Nanobody substitutions against a C_GCAxxG_C_C family protein

The target, a C_GCAxxG_C_C family protein from Eubacteriales: MLKDVAKKYYLNGYNCAEAMLYAGDEYYQLGLDKSIFKVMAGFGGGVNTEDLCGVVSGSVALLGVLFVEKNAYGSEHIKELTKEFIEAFKKTKGSMNCKELKDQYRDEKEKCSCVVESGAAVLEEIIKGFQKTKETTM

The starting nanobody: QVQLQESGGGLVQPGGSLRLSCAASGSNLRRYVRGWYRQAPGKQRELVAAIDLGGDTEYADSVKGRFTISRDNAKNTVYLQMNSLKPEDTAVYYCTALKLATRKEYWGQGTQVTVSS

Predicted complex (target, then binder):
């Protein structure tokens, strides 16, 4: 499951934004160039200001990797999927703010791993749902 | 341009096995949902099996336990292992690829599978 891979990276020296993108690369076998992961380094710690949660920024980055072809405006689904993720994440965790999430969920031993797992689970469910079409037999 | 080529079809006796292959060219298909559909004469085309980017699989109820889909991203190829074949499995089998980002579908030309004494 994506959540297990994301937790693995998060607990092994990566911030939550990095963990989301590394997990997506491994889980979906994307073969991403190593330089792309450096882009995520500054998004941890809520952009280092305890603002936007790194699970959110990392998840949105992974959606960009999967659903943007040429650019954002030429990509039909990226806006809808990003909005869907944000709405589901807020419903599940109650906030996108790093400080608020830390105050509610941070564990001394496992840090914010439950936020990472929840975000990864929401994200995987959205991606899985998008891979199922009306032509897929249930 | 993505092109899909099926191989491995043919005539087989009931209870036999076949392995279909679908090689892709023109693009790396790592970011595609891969699948197999079939169409028997006079019937609607139906999904047989699909495998997504995460490796999750789906099967038609009529083939569960007998057919197995797998993918080899390094070879840009998807397989359908068909065991315990029945006359009702007789159809043209089509390999498919659904591009995740756009939901655009690509189809092979089809390969005939005939299960008959």
């Amino acid at each position: 499951m994506l959540k297990d891979v994301a937790k693995k990276y998060y607990l092994n020296g990566y911030n939550c934004a990095e963990a989301m993108l590394y997990a997506g690369d491994e889980y979906y076998q994307l073969g991403l160039d190593k330089s792309i992961f450096k882009v995520m380094a500054g998004f941890g710690g809520g952009v280092n200001t305890e603002d936007l949660c790194g699970v959110v920024s990392g998840s949105v980055a992974l959606l960009g990797v999967l659903f943007v072809e040429k650019n954002a405006y030429g990509s039909e689904h990226i806006k809808e999927l990003t909005k869907e993720f944000i709405e589901a994440f807020k419903k599940t965790k109650g906030s996108m703010n790093c400080k608020e999430l830390k105050d509610q969920y941070r564990d001394e031993k496992e840090k914010c791993s439950c936020v990472v797992e929840s975000g990864a689970a929401v994200l995987e469910e959205i991606i899985k749902g998008f891979q199922k079409t009306k032509e897929t037999t249930m | 341009q993505v092109q899909l080529q099926e191989s491995g079809g043919g005539l087989v006796q009931p209870g036999g096995s076949l392995r279909l292959s679908c090689a892709a060219s023109g693009s790396n298909l790592r970011r595609y949902v891969r699948g197999w559909y079939r169409q028997a004469p006079g019937k609607q085309r139906e999904l047989v099996a699909a495998i997504d980017l995460g490796g999750d699989t789906e099967y038609a109820d009529s083939v569960k336990g007998r057919f197995t889909i797998s993918r080899d991203n390094a070879k840009n190829t998807v397989y359908l292992q068909m065991n315990s074949l029945k006359p009702e499995d007789t159809a043209v089998y089509y390999c498919t690829a659904l591009k995740l980002a756009t939901r655009k579908e690509y189809w092979g030309q089809g390969t005939q599978v005939t299960v008959s004494s």

The target site combines hydrophobic residues (Tyr27, Tyr28, Leu30, Val65, Leu66, Phe67, Phe130) with polar ones (Glu69, Lys128, Gln131), mostly on helices, and a loop containing Thr133. Numbering is sequential along each chain, with no antibody scheme. Substituted residues are always the nanobody's, and their contact partners are the target's. All structures and binding changes here are computed, not measured.

1. Glutamate 105 to leucine changes a CDR3 residue with no steady target contact. Neither this variant nor the starting design is the better predicted binder, so the start stays. Leu105 only grazes Thr137, probably too peripheral a contact to matter.

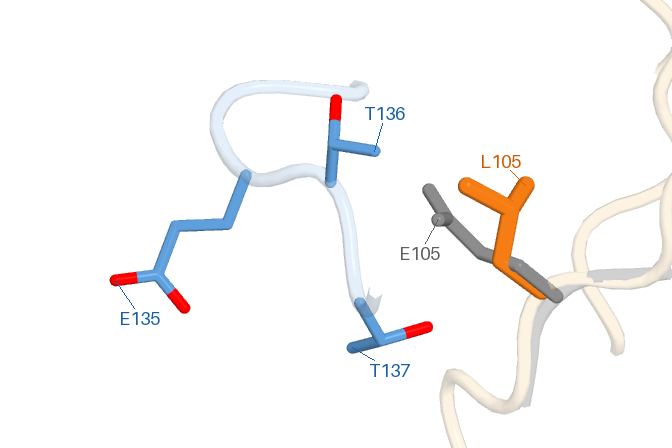
Glutamate 105 (gray) to leucine (orange), with target Glu135, Thr136 and Thr137 in blue. Here and below, any dashes link polar atoms that lie close in one sampled model; the text counts only contacts that most of the models share.

2. This step combines glycine 54 to alanine in CDR2 with leucine 98 to arginine and glutamate 105 to leucine in CDR3. Gly54 skims Tyr27 and Tyr28, while Leu98 skims Gln131 and Thr133. The variant is expected to bind more strongly, and all three carry forward. Ala54 rests against both tyrosines and Arg98 forms a salt bridge with Glu135, although nanobody Leu100 loses Phe130. Either gain could contribute, but neither is isolated.

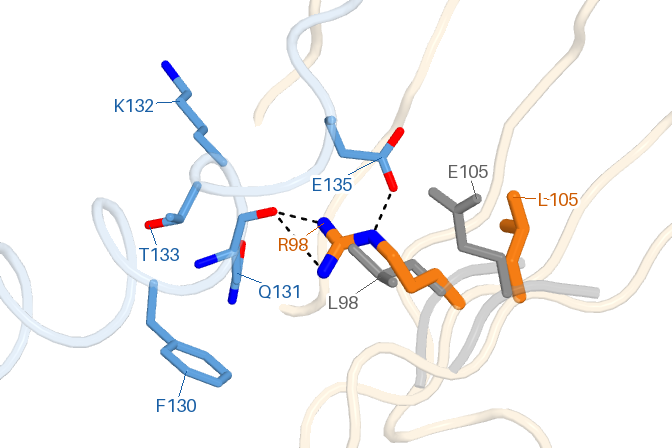
Leucine 98 to arginine and glutamate 105 to leucine, with target Gln131, Thr133 and Glu135.

3. Arginine 31 to tyrosine, leucine 53 to methionine and leucine 100 to aspartate alter all three CDRs. Arg31 hydrogen-bonds to the Val65 backbone, Leu53 contacts Tyr28, and Leu100 lies against Leu66, Phe67 and Gln131. Together they greatly weaken the predicted interaction and are dropped. The nanobody cannot be placed reliably, so no new contacts can be read, though a charge beside Leu66 and Phe67 is a plausible liability.

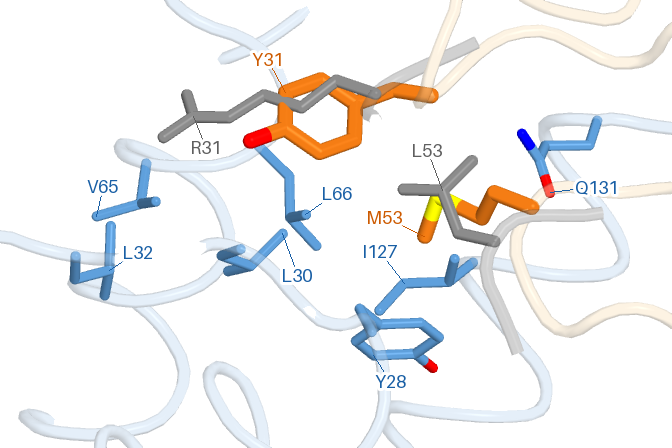
Leucine 53 to methionine and arginine 31 to tyrosine, with target Tyr28, Leu30 and Val65.

4. Aspartate 56 to glycine removes a CDR2 carboxylate that pairs with Lys128 and lies near Glu124. The modelled complex seems more tightly bound, and Gly56 is kept. It makes no steady contact, but nanobody Leu47 and Glu58 now reach Thr133, and Arg30 bonds to the Gln29 backbone. Less repulsion from Glu124, or a more flexible loop, may outweigh the lost salt bridge.

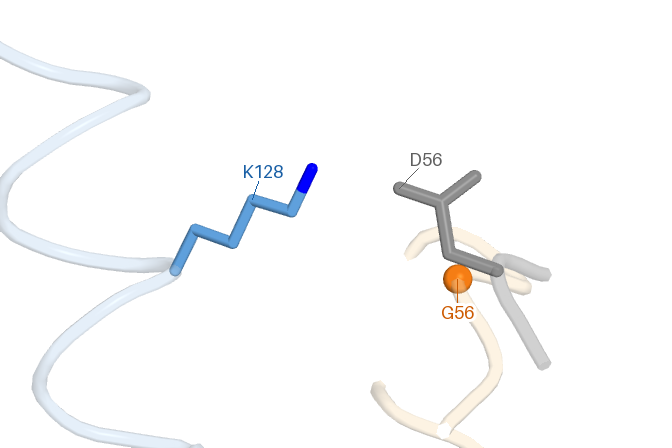
Aspartate 56 to glycine, with target Lys128.

5. Leucine 100 to glutamate replaces the side chain touching Leu66, Phe67 and Gln131. On this prediction, binding would be weaker, so leucine stays. Glu100 loses Leu66, and despite contacts gained elsewhere, stripping water from a carboxylate on this hydrophobic patch probably costs too much.

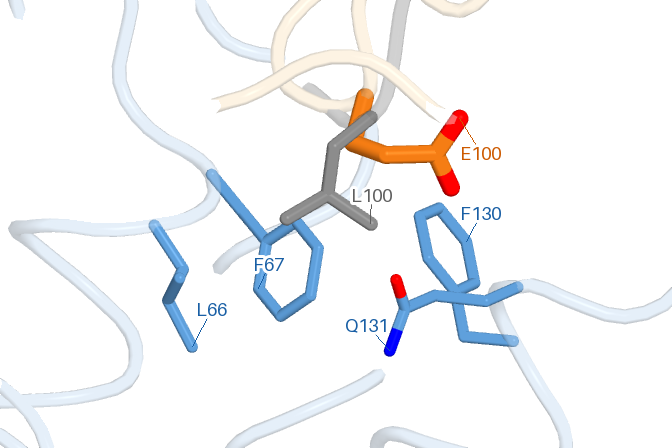
Leucine 100 to glutamate, with target Leu66, Phe67 and Gln131.

6. Leucine 53 to arginine changes a CDR2 residue that leans on Tyr28 and hydrogen-bonds through its backbone to Gln131. Of the two, the best design so far is much the better predicted binder. The variant has no reliable binding position; perhaps a long, charged side chain cannot be accommodated here.

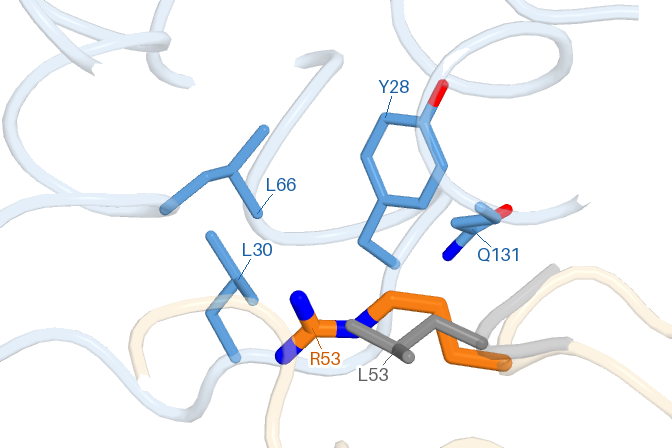
Leucine 53 to arginine, with target Tyr28, Leu30, Leu66 and Gln131.

7. Valine 33 to alanine, alanine 54 to glycine and glutamate 58 to aspartate shorten residues contacting Gln131, the tyrosine pair and the Thr133 backbone, respectively. The variant is expected to bind far more weakly and is set aside. All three contacts fade or vanish, as does nanobody Leu47's contact with Thr133. The losses probably add up, but their shares are unknown.

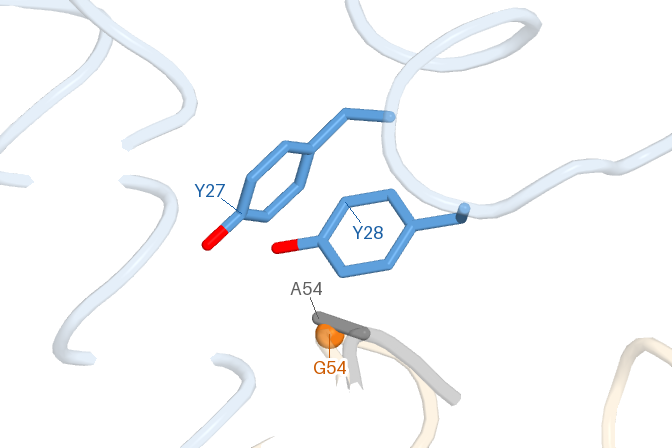
Alanine 54 to glycine, with target Tyr27 and Tyr28.

8. Leucine 100 to glutamine puts a neutral amide where leucine meets Leu66, Phe67 and Gln131. The thing to know is that it sharply weakens the predicted interaction, so leucine remains. Gln100 loses Leu66, and hydrogen bonds from nanobody Arg30 and Leu53 disappear. Charge alone therefore seems insufficient to explain step 5: this position appears to need hydrophobic contact.

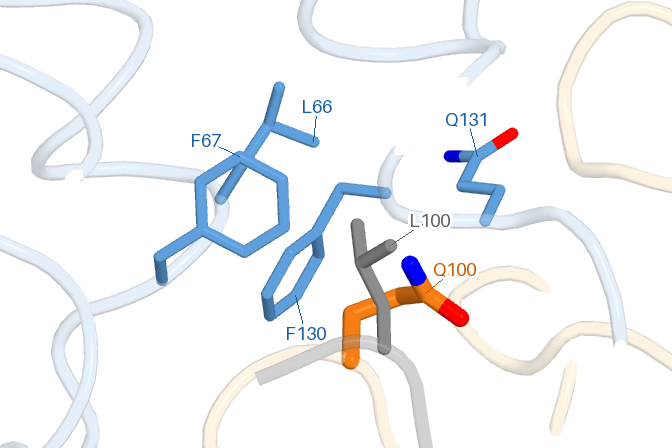
Leucine 100 to glutamine, with target Leu66, Phe67 and Gln131.

9. Alanine 54 to valine enlarges the side chain facing Tyr27 and Tyr28. The modelled complex seems more tightly bound, and Val54 carries forward. Its branched side chain probably covers more of the same two rings. Nanobody Arg31 also gains Leu30, Arg98 bonds to the Gln131 backbone, and Arg103 no longer sits near the like-charged Lys134.

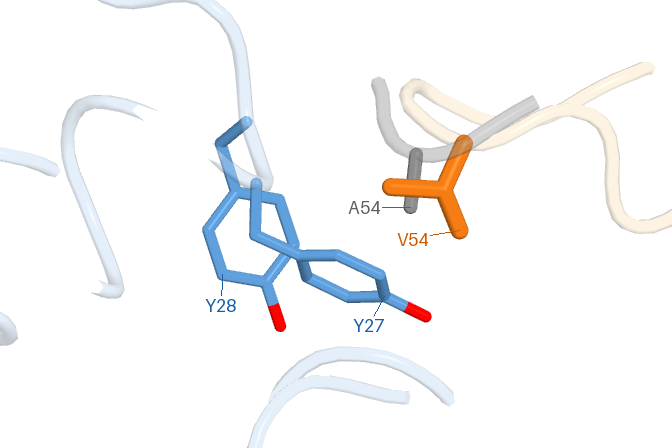
Alanine 54 to valine, with target Tyr27 and Tyr28.

10. Arginine 31 to phenylalanine replaces a CDR1 residue that touches Leu30 and bonds to the Val65 backbone. On this prediction, binding would be much weaker, so arginine stays. Phe31 keeps Leu30, but its ring cannot supply the hydrogen bond, and nanobody Leu53 loses Tyr28. Hydrophobic bulk alone appears inadequate here.

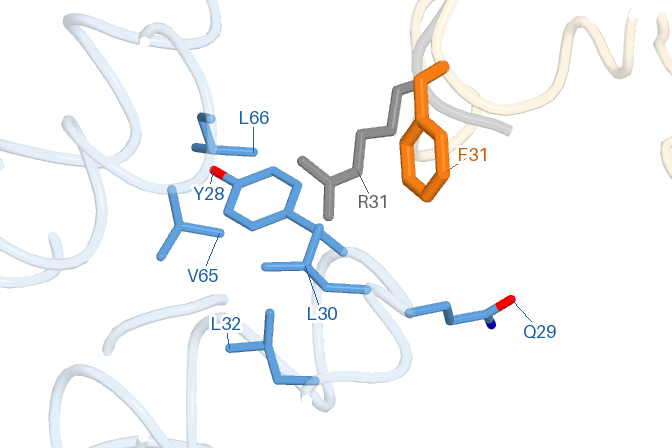
Arginine 31 to phenylalanine, with target Tyr28, Leu30 and Val65.

11. Arginine 98 to methionine changes the residue now bonded to the Gln131 backbone. The better predicted binder of the two is the best design so far. Met98 still touches Gln131 but without the hydrogen bond, a loss that new framework contacts with Lys134 and Met138 apparently do not repay.

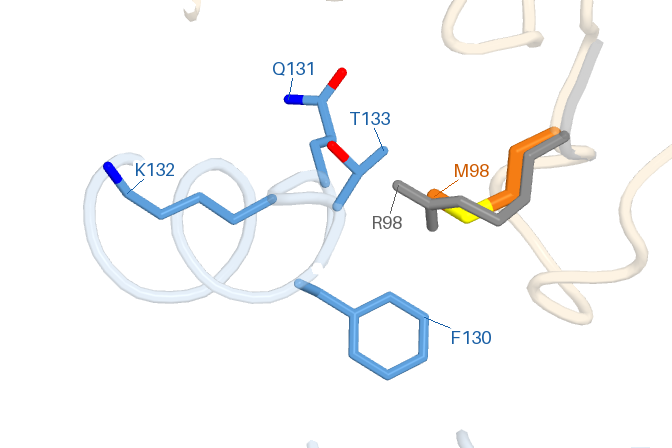
Arginine 98 to methionine, with target Phe130 through Thr133.

12. Arginine 103 to tyrosine swaps a CDR3 residue that lies along Phe130 and bonds to its backbone. The variant is expected to show far weaker binding and is dropped. Tyr103 touches Phe130 and Lys134 but bonds to the Lys132 backbone instead. Nanobody Arg30 loses its Gln29 bond and Ala101 loses Glu69, suggesting a wider disturbance.

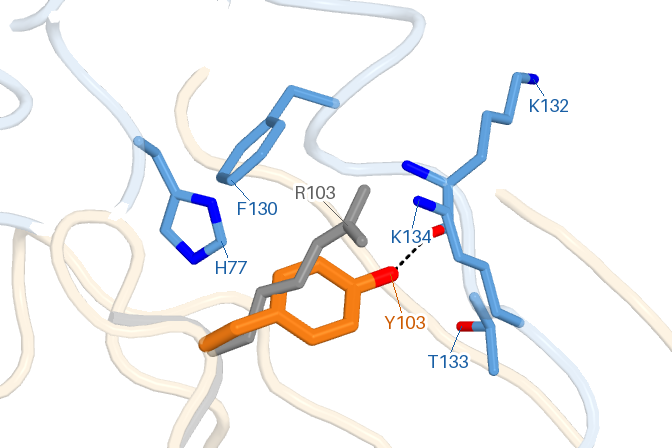
Arginine 103 to tyrosine, with target Phe130, Lys132 and Lys134.

13. Aspartate 52 to alanine trims a CDR2 side chain resting against Gln131. This weakens the computed interaction, so aspartate stays. Ala52 still touches Gln131, and the contacts do not explain the difference.

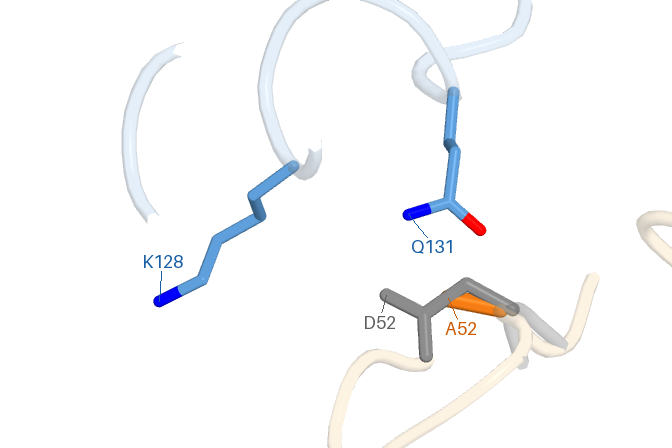
Aspartate 52 to alanine, with target Lys128 and Gln131.

14. Glutamate 58 to histidine replaces a CDR2 residue bonded to both the backbone and side chain of Thr133. The modelled complex seems more loosely bound, so glutamate remains. His58 bonds to the Glu135 and Thr136 backbones, while nanobody Leu47 loses Thr133 and Arg98 loses its Gln131 bond. Holding this loop at Thr133 seems preferable to holding it farther along.

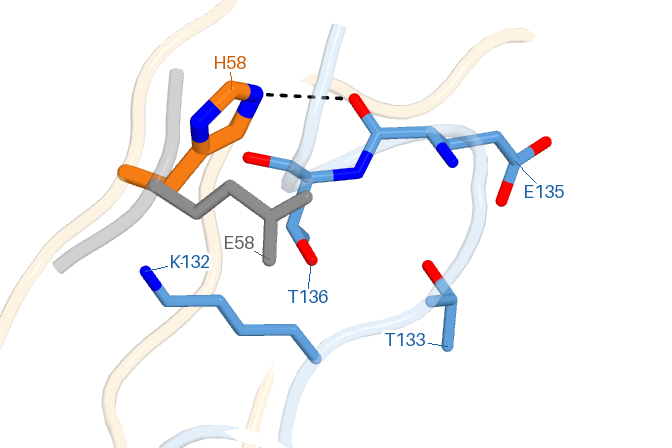
Glutamate 58 to histidine, with target Thr133, Glu135 and Thr136.

15. Alanine 50 to glutamate, glutamate 58 to serine and arginine 98 to serine come together. Ala50 brushes Thr133, Glu58 bonds to it, and Arg98 bonds to the Gln131 backbone. On this prediction, binding would be far weaker, and none is kept. Glu50 takes over the Thr133 hydrogen bonds, but the serines appear too short to preserve the old contacts. No single substitution can be blamed.

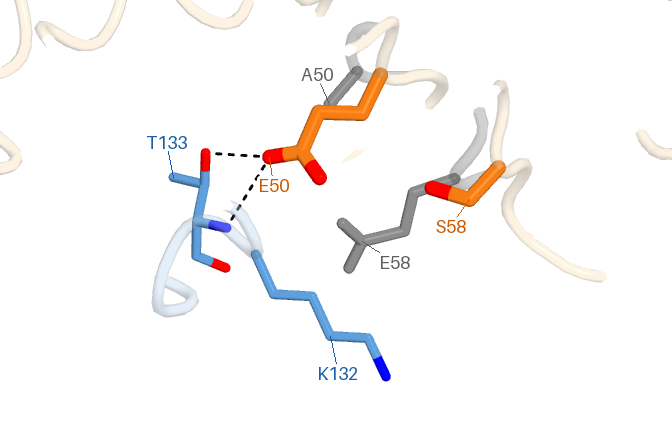
Alanine 50 to glutamate and glutamate 58 to serine, with target Lys132 and Thr133.

16. Threonine 102 to leucine changes a CDR3 residue in light contact with Glu69 and His77. Of the two, the best design so far is by far the better predicted binder. Leu102 merely brushes His77, while nanobody Glu58 loses a bond to Thr133 and Arg103 loses its bond to Phe130. Threonine may help shape the loop.

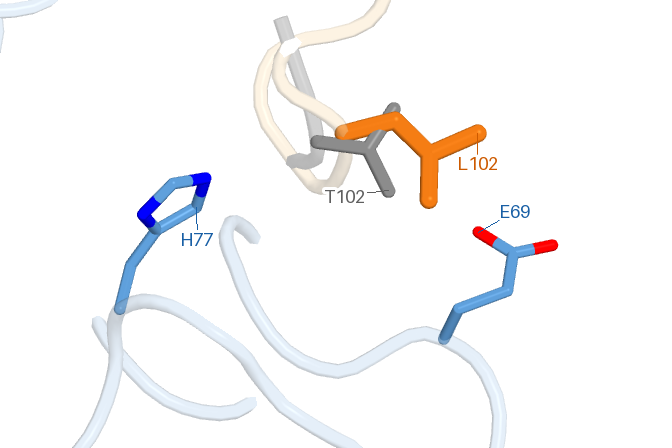
Threonine 102 to leucine, with target Glu69 and His77.

The best design overall comes from step 9: QVQLQESGGGLVQPGGSLRLSCAASGSNLRRYVRGWYRQAPGKQRELVAAIDLVGGTEYADSVKGRFTISRDNAKNTVYLQMNSLKPEDTAVYYCTARKLATRKLYWGQGTQVTVSS

It carries glycine 54 to valine, aspartate 56 to glycine, leucine 98 to arginine and glutamate 105 to leucine. Its predicted binding is far better than the start's, with moderate confidence in the modelled interface.

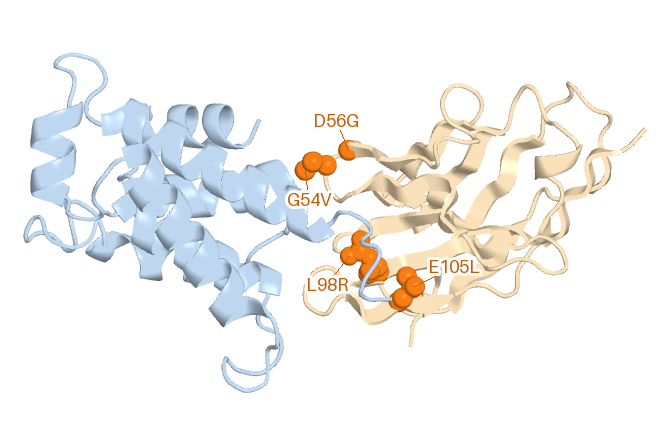
The final complex, with the target pale blue, the nanobody pale orange and side chains differing from the start as orange spheres.

For this target, the predictions favor aliphatic nanobody side chains on two hydrophobic patches: Leu53 and Val54 at the Tyr27 and Tyr28 pair, and Leu100 against Leu66 and Phe67. Around these, they favor arginines at 31, 98 and 103, bonding to the target backbone at Val65, Gln131 and Phe130, and Glu58 holding Thr133. They also prefer glycine to aspartate at 56, and retaining Asp52 and Thr102, while leucine at 105 makes little difference alone. They disfavor polar side chains at 100, arginine at 53, and trading those hydrogen bonds for hydrophobic bulk, even when new contacts appear elsewhere.